# Reshaping a minibinder against a DUF488 family protein

The surface covered by the binder had an exposed loop carrying tyrosine, tryptophan and arginine, with nearby helices adding a histidine and several positively charged side chains. It belonged to a DUF488 family protein from Chloroflexota, and the sequence used may represent one domain of that protein.

Target sequence: MPVRAKSIYEEATPDDGVRILTTNYWPRGVSKERAGTYIRALAPTRELLHAFKDGEIGWPEYEKRYLAEMEGDRQREEIARIAGLAQTETVTVMCMCKDERMCHRSLLRTLIEQEMERTA

Starting binder, 79 residues: GEKRIEELVKEILEAKEDEYGIYVLNVEVEIYKNYVDFELKFLDKDGEPKEFLLQLNYSDDELKLAEEFAKDFLEWVAQ

Modelled complex:
């Protein structure tokens, strides 16, 4: 089934399937119902996020570091679990970022898709 | 500072533990130039350890920050 990536602020639709929020901070004004499942372990660390938001590093370095963070034991476990779910259900991973091109959700979607292929 | 805000949050939330069915474990606050980060660890009504993290805009009004965080958390946990 498809793996989608959206901002939490985009309209929720039934087509989203299983919704998974992957932010460090709880997005203000968002209900638990809208957020679906919250998996903080798949968010970038606060240190990485601050380095990027404060302009200390650019996107290529952020991407490299985020992917490295997703190699942790907890992260691999969660990605494998989501990949298994996505074999039979649509899954939507979400973050707070306005710019999809500069957000971990696209990287996470790719990691899940790769895991689905490995275990298919 | 950070420790004063942590103390204020603890005071506010500990007064609400029975009403909301929570038990406060730890509050950590970090102050940055433009924002303040909060990390709360607590036991929920079933005794399970949980955490709640929120980022607020910077303010030098420590009580306002603590009250704002506590309000958002209590509204969230009550859902």
């Amino acid at each position: 089934m498809p793996v989608r990536a959206k901002s939490i602020y985009e309209e929720a639709t039934p087509d989203d399937g299983v919704r998974i929020l992957t932010t460090n901070y709880w997005p203000r004004g968002v209900s638990k119902e809208r957020a679906g499942t919250y998996i903080r372990a798949l968010a970038p660390t606060r240190e990485l996020l601050h380095a990027f938001k404060d302009g200390e590093i650019g996107w290529p370095e952020y991407e490299k570091r985020y992917l490295a963070e997703m190699e942790g034991d907890r992260q691999r476990e969660e990605i494998a679990r989501i990949a298994g779910l996505a074999q039979t259900e649509t899954v939507t991973v979400m973050c707070m970022c306005k710019d999809e091109r500069m957000c971990h959700r696209s990287l996470l979607r790719t990691l899940i898709e790769q895991e689905m292929e490995r275990t298919a | 500072g950070e420790k004063r805000i942590e103390e204020l949050v603890k005071e506010i939330l500990e007064a609400k533990e029975d009403e909301y069915g929570i038990y406060v474990l730890n509050v950590e606050v970090e102050i940055y130039k433009n924002y303040v980060d909060f990390e709360l660890k607590f036991l929920d009504k079933d005794g399970e350890p949980k955490e709640f993290l929120l980022q607020l805009n910077y303010s030098d009004d420590e009580l306002k920050l603590a009250e704002e965080f506590a309000k958002d958390f209590l509204e969230w946990v009550a859902q």

All structures and binding effects described here came from computational prediction, and none was measured in a laboratory.

In the starting model, the binder's third strand ran alongside the target loop, with a backbone hydrogen bond between binder L53 and target W26. The second strand faced target Y25, R46 and H50, while the second helix and the chain's end met target R28, S31 and K32. A script chose the substitutions, and each variant was built on and compared with the working design, the best one up to that point.

## Y32Q, F52V and V77E

The first variant changed Y to Q at position 32, F to V at 52 and V to E at 77. Predicted affinity was far lower, and the starting binder remained the working design.

Originally, binder Y32 lay in a loop against target H50, F52 on the third strand rested on target W26, and V77 in the second helix only grazed target K32. The variant could not be placed reliably on the target, so its contacts were unknown. Removing aromatic surface was a plausible cause, though no individual substitution could be blamed.

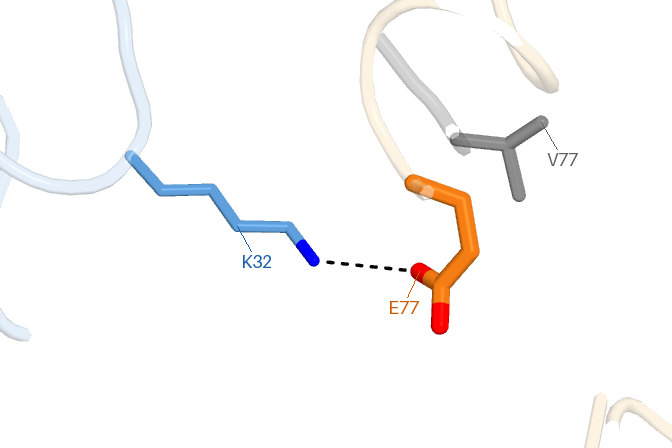
V77E near target K32, with the old side chain in gray, the new one in orange and the target in blue. These views use one predicted model apiece and draw its polar contacts as dashes; the discussion ignores those that don't recur across predictions.

## L53F, L54I and E68I

Changing L to F at position 53, L to I at 54 and E to I at 68 was predicted to diminish binding, and the variant was set aside.

On the binder's third strand, F53 preserved the leucine's contacts with target Y25 and R40 and its backbone bond to W26, while I54 still touched target R28. In the second helix, uncharged I68 could not reproduce the glutamate's salt bridge to R28. The bridge from binder E51 to target R40 also disappeared. These losses came together, so their separate costs were unclear.

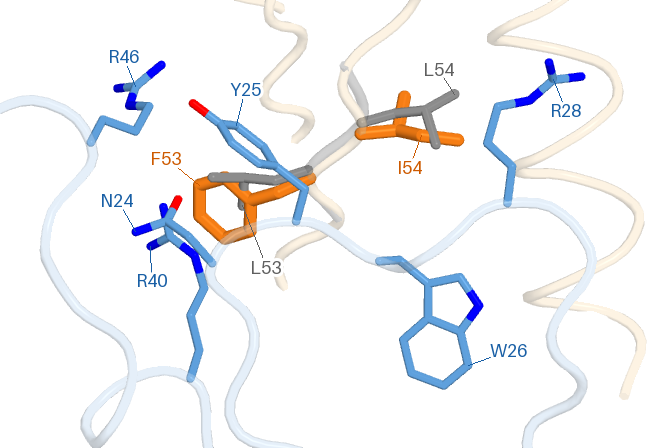
L53F and L54I, with target residues including Y25, W26, R28 and R40.

## F52N

Replacing F with N at position 52 gave a much lower predicted affinity and was not kept.

The binder's phenylalanine had offered a broad, nonpolar face to target W26. With the small, polar asparagine there, the prediction found no dependable arrangement of the complex. Because this substitution came alone, it suggested that the phenylalanine helped anchor the interface, support the binder's fold, or both.

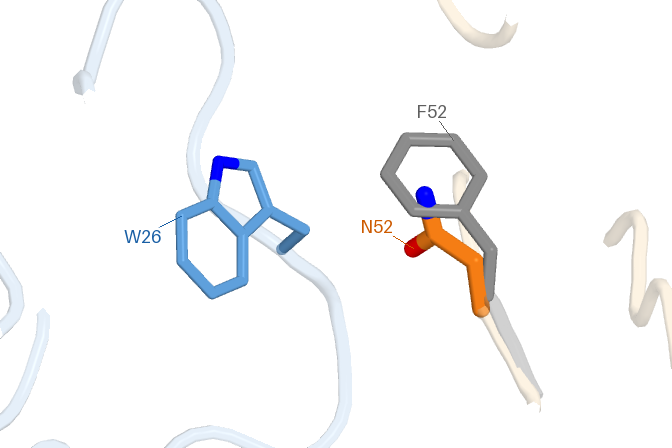
F52N beside target W26.

## L53F, Q55E and W76Y

This variant combined L to F at position 53, Q to E at 55 and W to Y at 76. Predicted affinity was higher, and it became the working design.

The clearest change was on the third strand. Binder Q55 had simply lain against target Y25, whereas E55 also formed a hydrogen bond with target H50 and a salt bridge with target K53. Glutamate has nearly the shape of glutamine, but its negative charge suits a neighboring lysine. Binder F53 retained the leucine's contacts, and Y76 retained the tryptophan's contacts with target W26 and K32. Elsewhere, binder Y35 reached target K53, and binder E51 lost its bridge to target R40. E55 offered an appealing explanation, but the gain belonged to the combination.

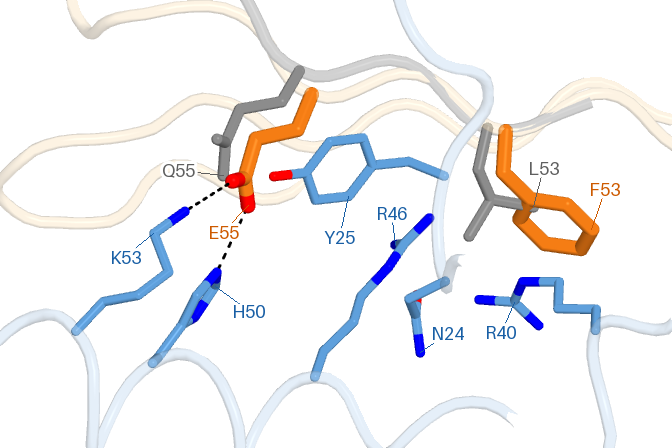
L53F and Q55E, with target residues including Y25, R40, H50 and K53.

## F52M

The substitution of F to M at position 52 was predicted to diminish binding sharply, so the phenylalanine stayed.

Methionine still touched target W26, but binder Y76 lost its backbone hydrogen bond with target K32, and binder Q79 no longer rested against that lysine. Being hydrophobic was evidently insufficient here. The rigid phenyl ring may have held the neighboring helix in a position that a flexible side chain could not maintain.

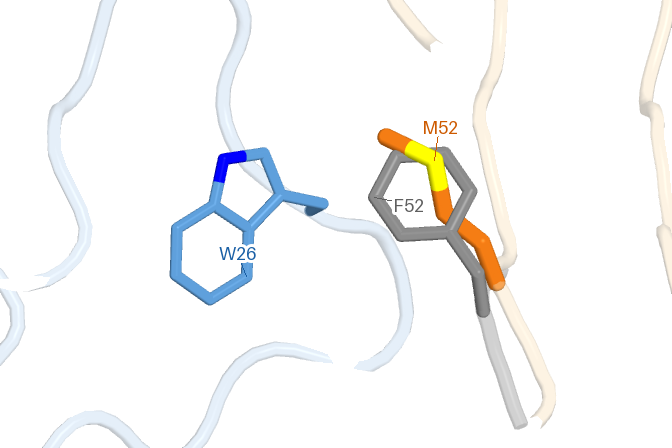
F52M next to target W26.

## E68R

With E changed to R at position 68, predicted affinity was lower, and the working design was unchanged.

Binder E68 had formed a salt bridge from the second helix to target R28, whereas the arginine made no lasting contact with the target. The substitution both removed an attraction and put a positive charge near another, and this variant alone could not separate those effects.

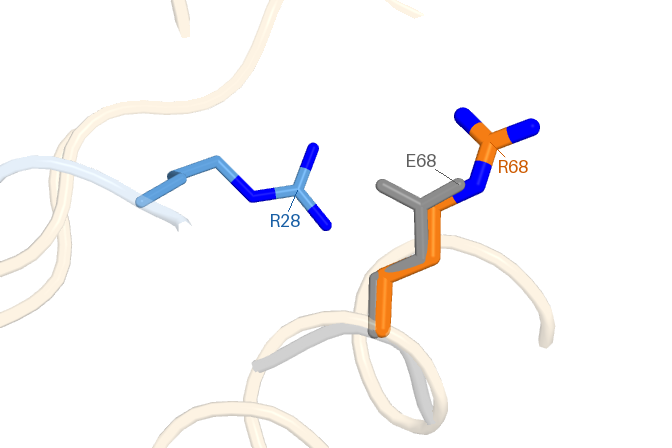
E68R near target R28.

## F53Y, E68K and Q79L

Next came F to Y at position 53, E to K at 68 and Q to L at 79. Predicted affinity fell a long way, and none was carried forward.

Binder Y53 made the same contacts as the phenylalanine. K68, another positive residue, gave up the bridge to target R28. At the chain's end, L79 still touched target S31 but lost the glutamine's contact with K32, including a hydrogen bond to its backbone that a leucine side chain cannot make. Any of the three could have contributed.

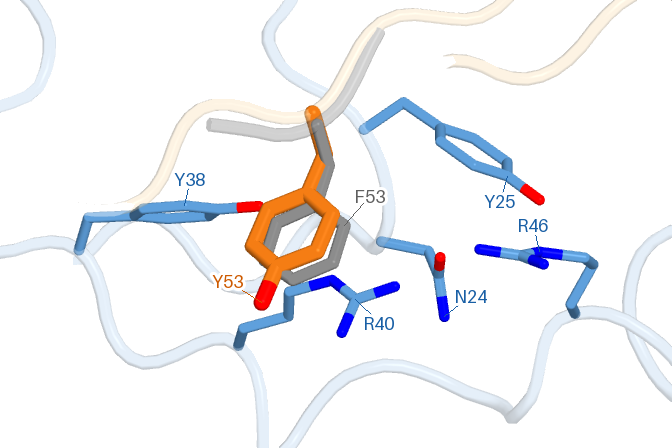
F53Y, with target residues including Y25, Y38 and R40.

## Q79S

Changing Q to S at position 79 was predicted to boost binding, and the serine entered the working design.

The shorter residue no longer leaned against target K32, but it kept the contact with target S31 and the hydrogen bond to the K32 backbone. Binder V77 also gained a backbone hydrogen bond with K32. A small polar residue may have let the end of the helix settle more favorably against the target.

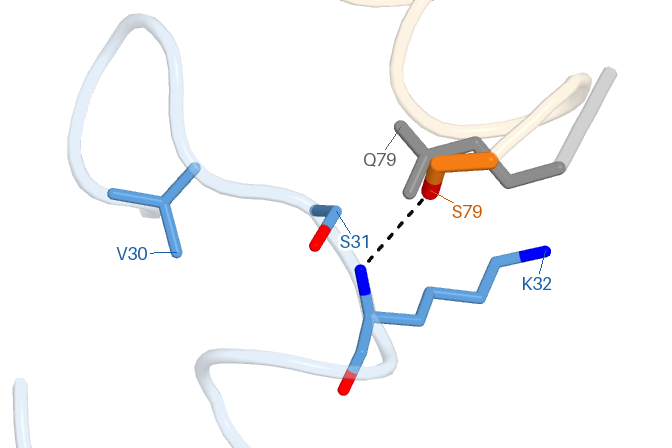
Q79S beside target V30, S31 and K32.

## E68A

Predicted affinity was essentially unchanged by E to A at position 68, and the working design kept its glutamate.

Alanine only brushed target R28, so the salt bridge was gone, as was a hydrogen bond that binder E55 had by then formed with target Y25. The bridge from position 68 therefore appeared dispensable, perhaps because binder D72 also paired with R28. By inference, the earlier arginine had been penalized for its charge or bulk more than for the missing bridge.

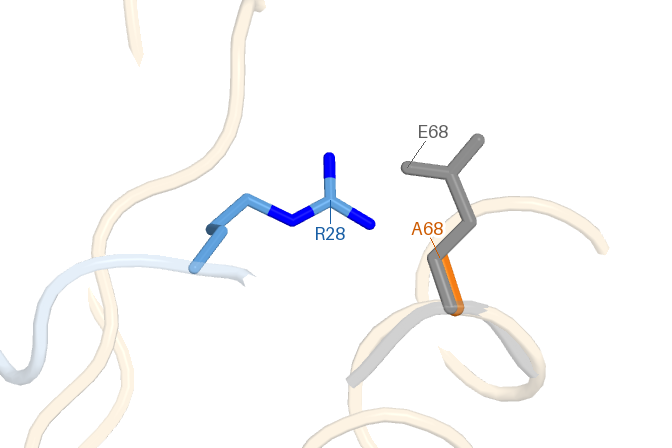
E68A near target R28.

## F52Y, E55Q and S79Q

Together, F to Y at position 52, E to Q at 55 and S to Q at 79 were predicted to diminish binding greatly. The variant was dropped.

Binder Y52 still met target W26, although it brought a hydroxyl into that contact. Q55 stayed against target Y25 but lost the glutamate's hydrogen bonds to Y25 and H50 and its bridge to target K53. With Q79 restored, binder V77 lost its backbone bond with target K32. A bridge from binder E39 to target R46 and added contact between binder E68 and target R28 did not compensate. Since two substitutions reversed parts of earlier gains, the tyrosine's own effect remained unknown.

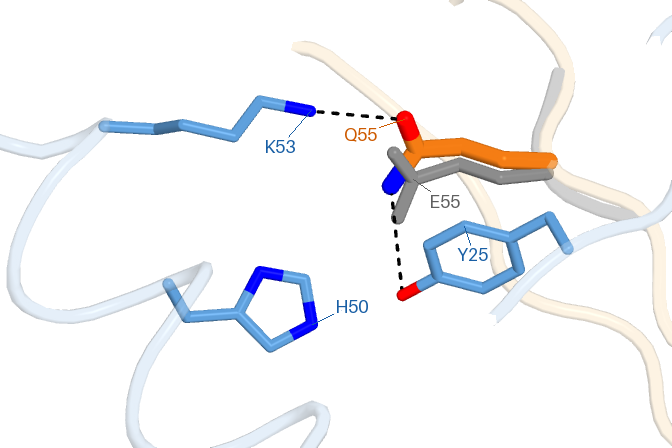
E55Q among target Y25, H50 and K53.

## L54E

Substituting L to E at position 54 lowered predicted affinity, and the leucine was retained.

This third-strand leucine had only skimmed target Y25, W26 and R28. Glutamate lay against R28 and formed a salt bridge with it, so the contacts did not explain the decline. Possibly the leucine supported the binder's core, or another acid near binder E68 and D72 crowded like charges together.

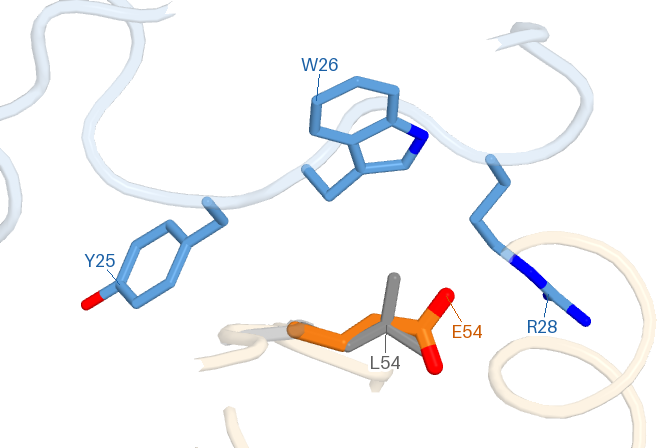
L54E beside target Y25, W26 and R28.

## Y32H, Y35W and D72W

A variant with Y to H at position 32, Y to W at 35 and D to W at 72 had lower predicted affinity and was not adopted.

Binder H32 kept the tyrosine's contact with target H50 but not with R46. On the second strand, W35 covered the same target residues as Y35 but hydrogen bonded to H50 instead of D54. W72 lay against target R28 and G29, sacrificing the aspartate's salt bridge. Binder D37 also lost its bridge to target R46, and E55 its hydrogen bond to target Y25. Collectively, the substitutions seemed to disturb a well-matched polar network.

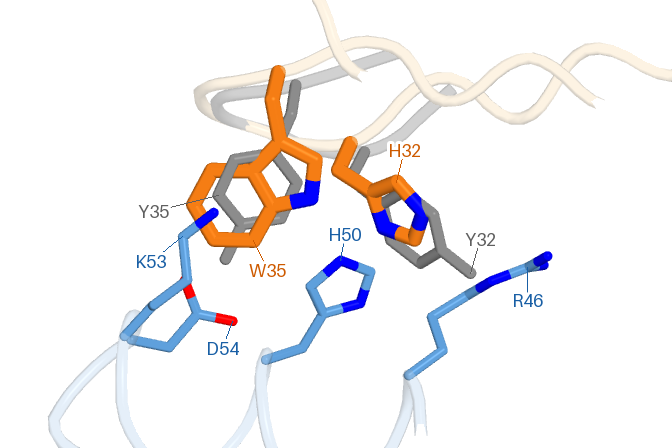
Y35W and Y32H, with target R46, H50, K53 and D54.

## E68R in the S79 background

The change of E to R at position 68 recurred, now with serine at 79. It was again predicted to diminish binding and was discarded.

As before, the bridge to target R28 vanished and the binder's arginine found no stable partner on the target. Given that alanine had been tolerated, repulsion from R28 was a reasonable interpretation.

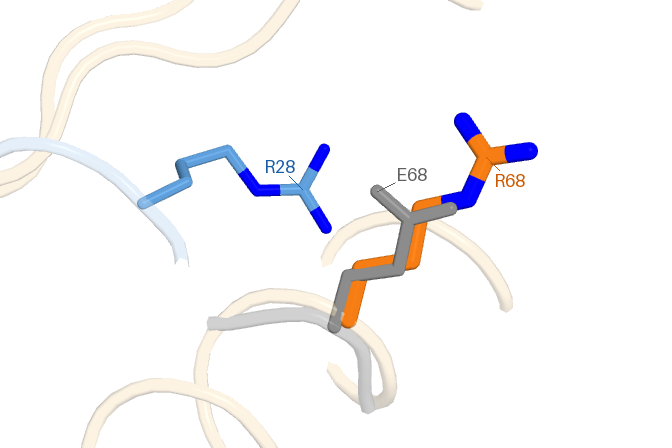
E68R and target R28.

## V24G

Predicted affinity rose with V to G at position 24, and this variant became the working design.

Neither residue at this binder loop position made persistent contact with the target, so the interface offered no explanation. Glycine can adopt backbone angles that are unfavorable for valine, and it may have relieved strain in the loop.

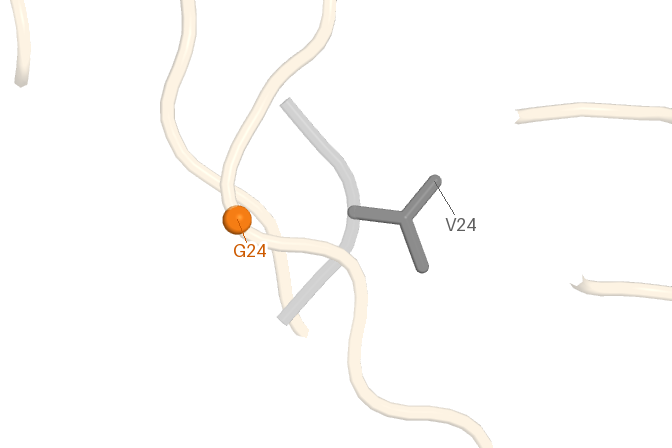
V24G, with no target residue close enough to be drawn.

## S79T

Exchanging S for T at position 79 was predicted to diminish binding, so the serine remained.

Threonine touched target S31 but lost the hydrogen bond to the K32 backbone, and binder Y76 and V77 lost their backbone bonds with K32 too. Serine and threonine both carry a hydroxyl, which suggested that the added methyl branch interfered with the local geometry.

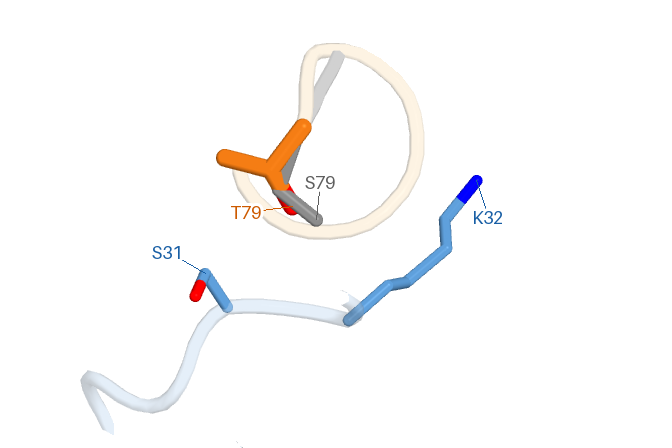
S79T beside target S31 and K32.

## D72E, Y76W and S79Q

Combining D to E at position 72, Y to W at 76 and S to Q at 79 yielded lower predicted affinity, leaving the working design as it was.

Binder E72 kept the salt bridge to target R28 but lost the aspartate's close packing against it. W76 reproduced the tyrosine's contacts with target W26 and K32. Q79 regained contact with K32, while binder V77 again lost its backbone bond there. This fit the earlier preference for serine, although the other substitutions could also have mattered.

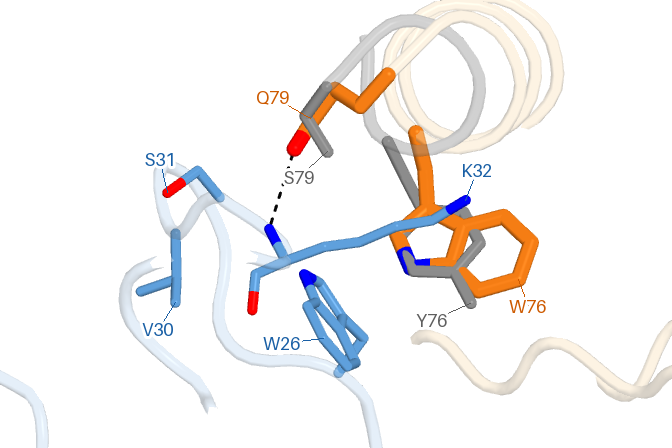
Y76W and S79Q, with target W26, V30, S31 and K32.

## The resulting design

The best design overall was the V24G variant, which also carried L53F, Q55E, W76Y and Q79S. Its predicted affinity was far higher than that of the starting binder, and its interface was modelled with confidence.

Final binder: GEKRIEELVKEILEAKEDEYGIYGLNVEVEIYKNYVDFELKFLDKDGEPKEFFLELNYSDDELKLAEEFAKDFLEYVAS

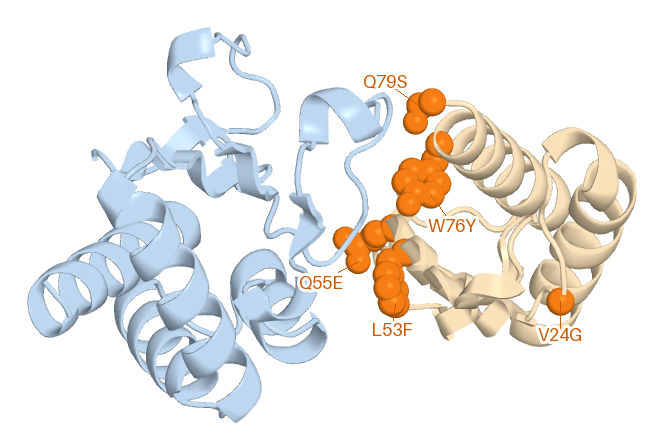
The whole final complex, with the target in pale blue, the binder in pale orange and side chains that differ from the start as orange spheres.

## What this target wants from a binder

The predictions favored phenylalanine at binder position 52, against target W26. Every variant that replaced it fared much worse, including those with asparagine or methionine alone. Beside it, F53 paired its backbone with target W26 and covered Y25 and R40, while Y76 met W26 and K32. Both were adopted in a combination, so their individual advantages were unproven.

Around this aromatic center, the favored design placed acids opposite the target's polar and basic residues: E55 by Y25, H50 and K53, D37 by Y25, R46 and H50, and D72 by R28. Binder Y32 and Y35 covered the helical patch around target H50. Position 68 accepted glutamate or alanine, but the predictions argued against a positive charge there. They also favored leucine over glutamate at 54, despite the salt bridge that glutamate offered.

At the chain's end, the predictions favored a small, unbranched serine at 79 for hydrogen bonding to the backbone of target K32, over either glutamine or threonine. Away from the interface, they favored glycine over valine at binder position 24.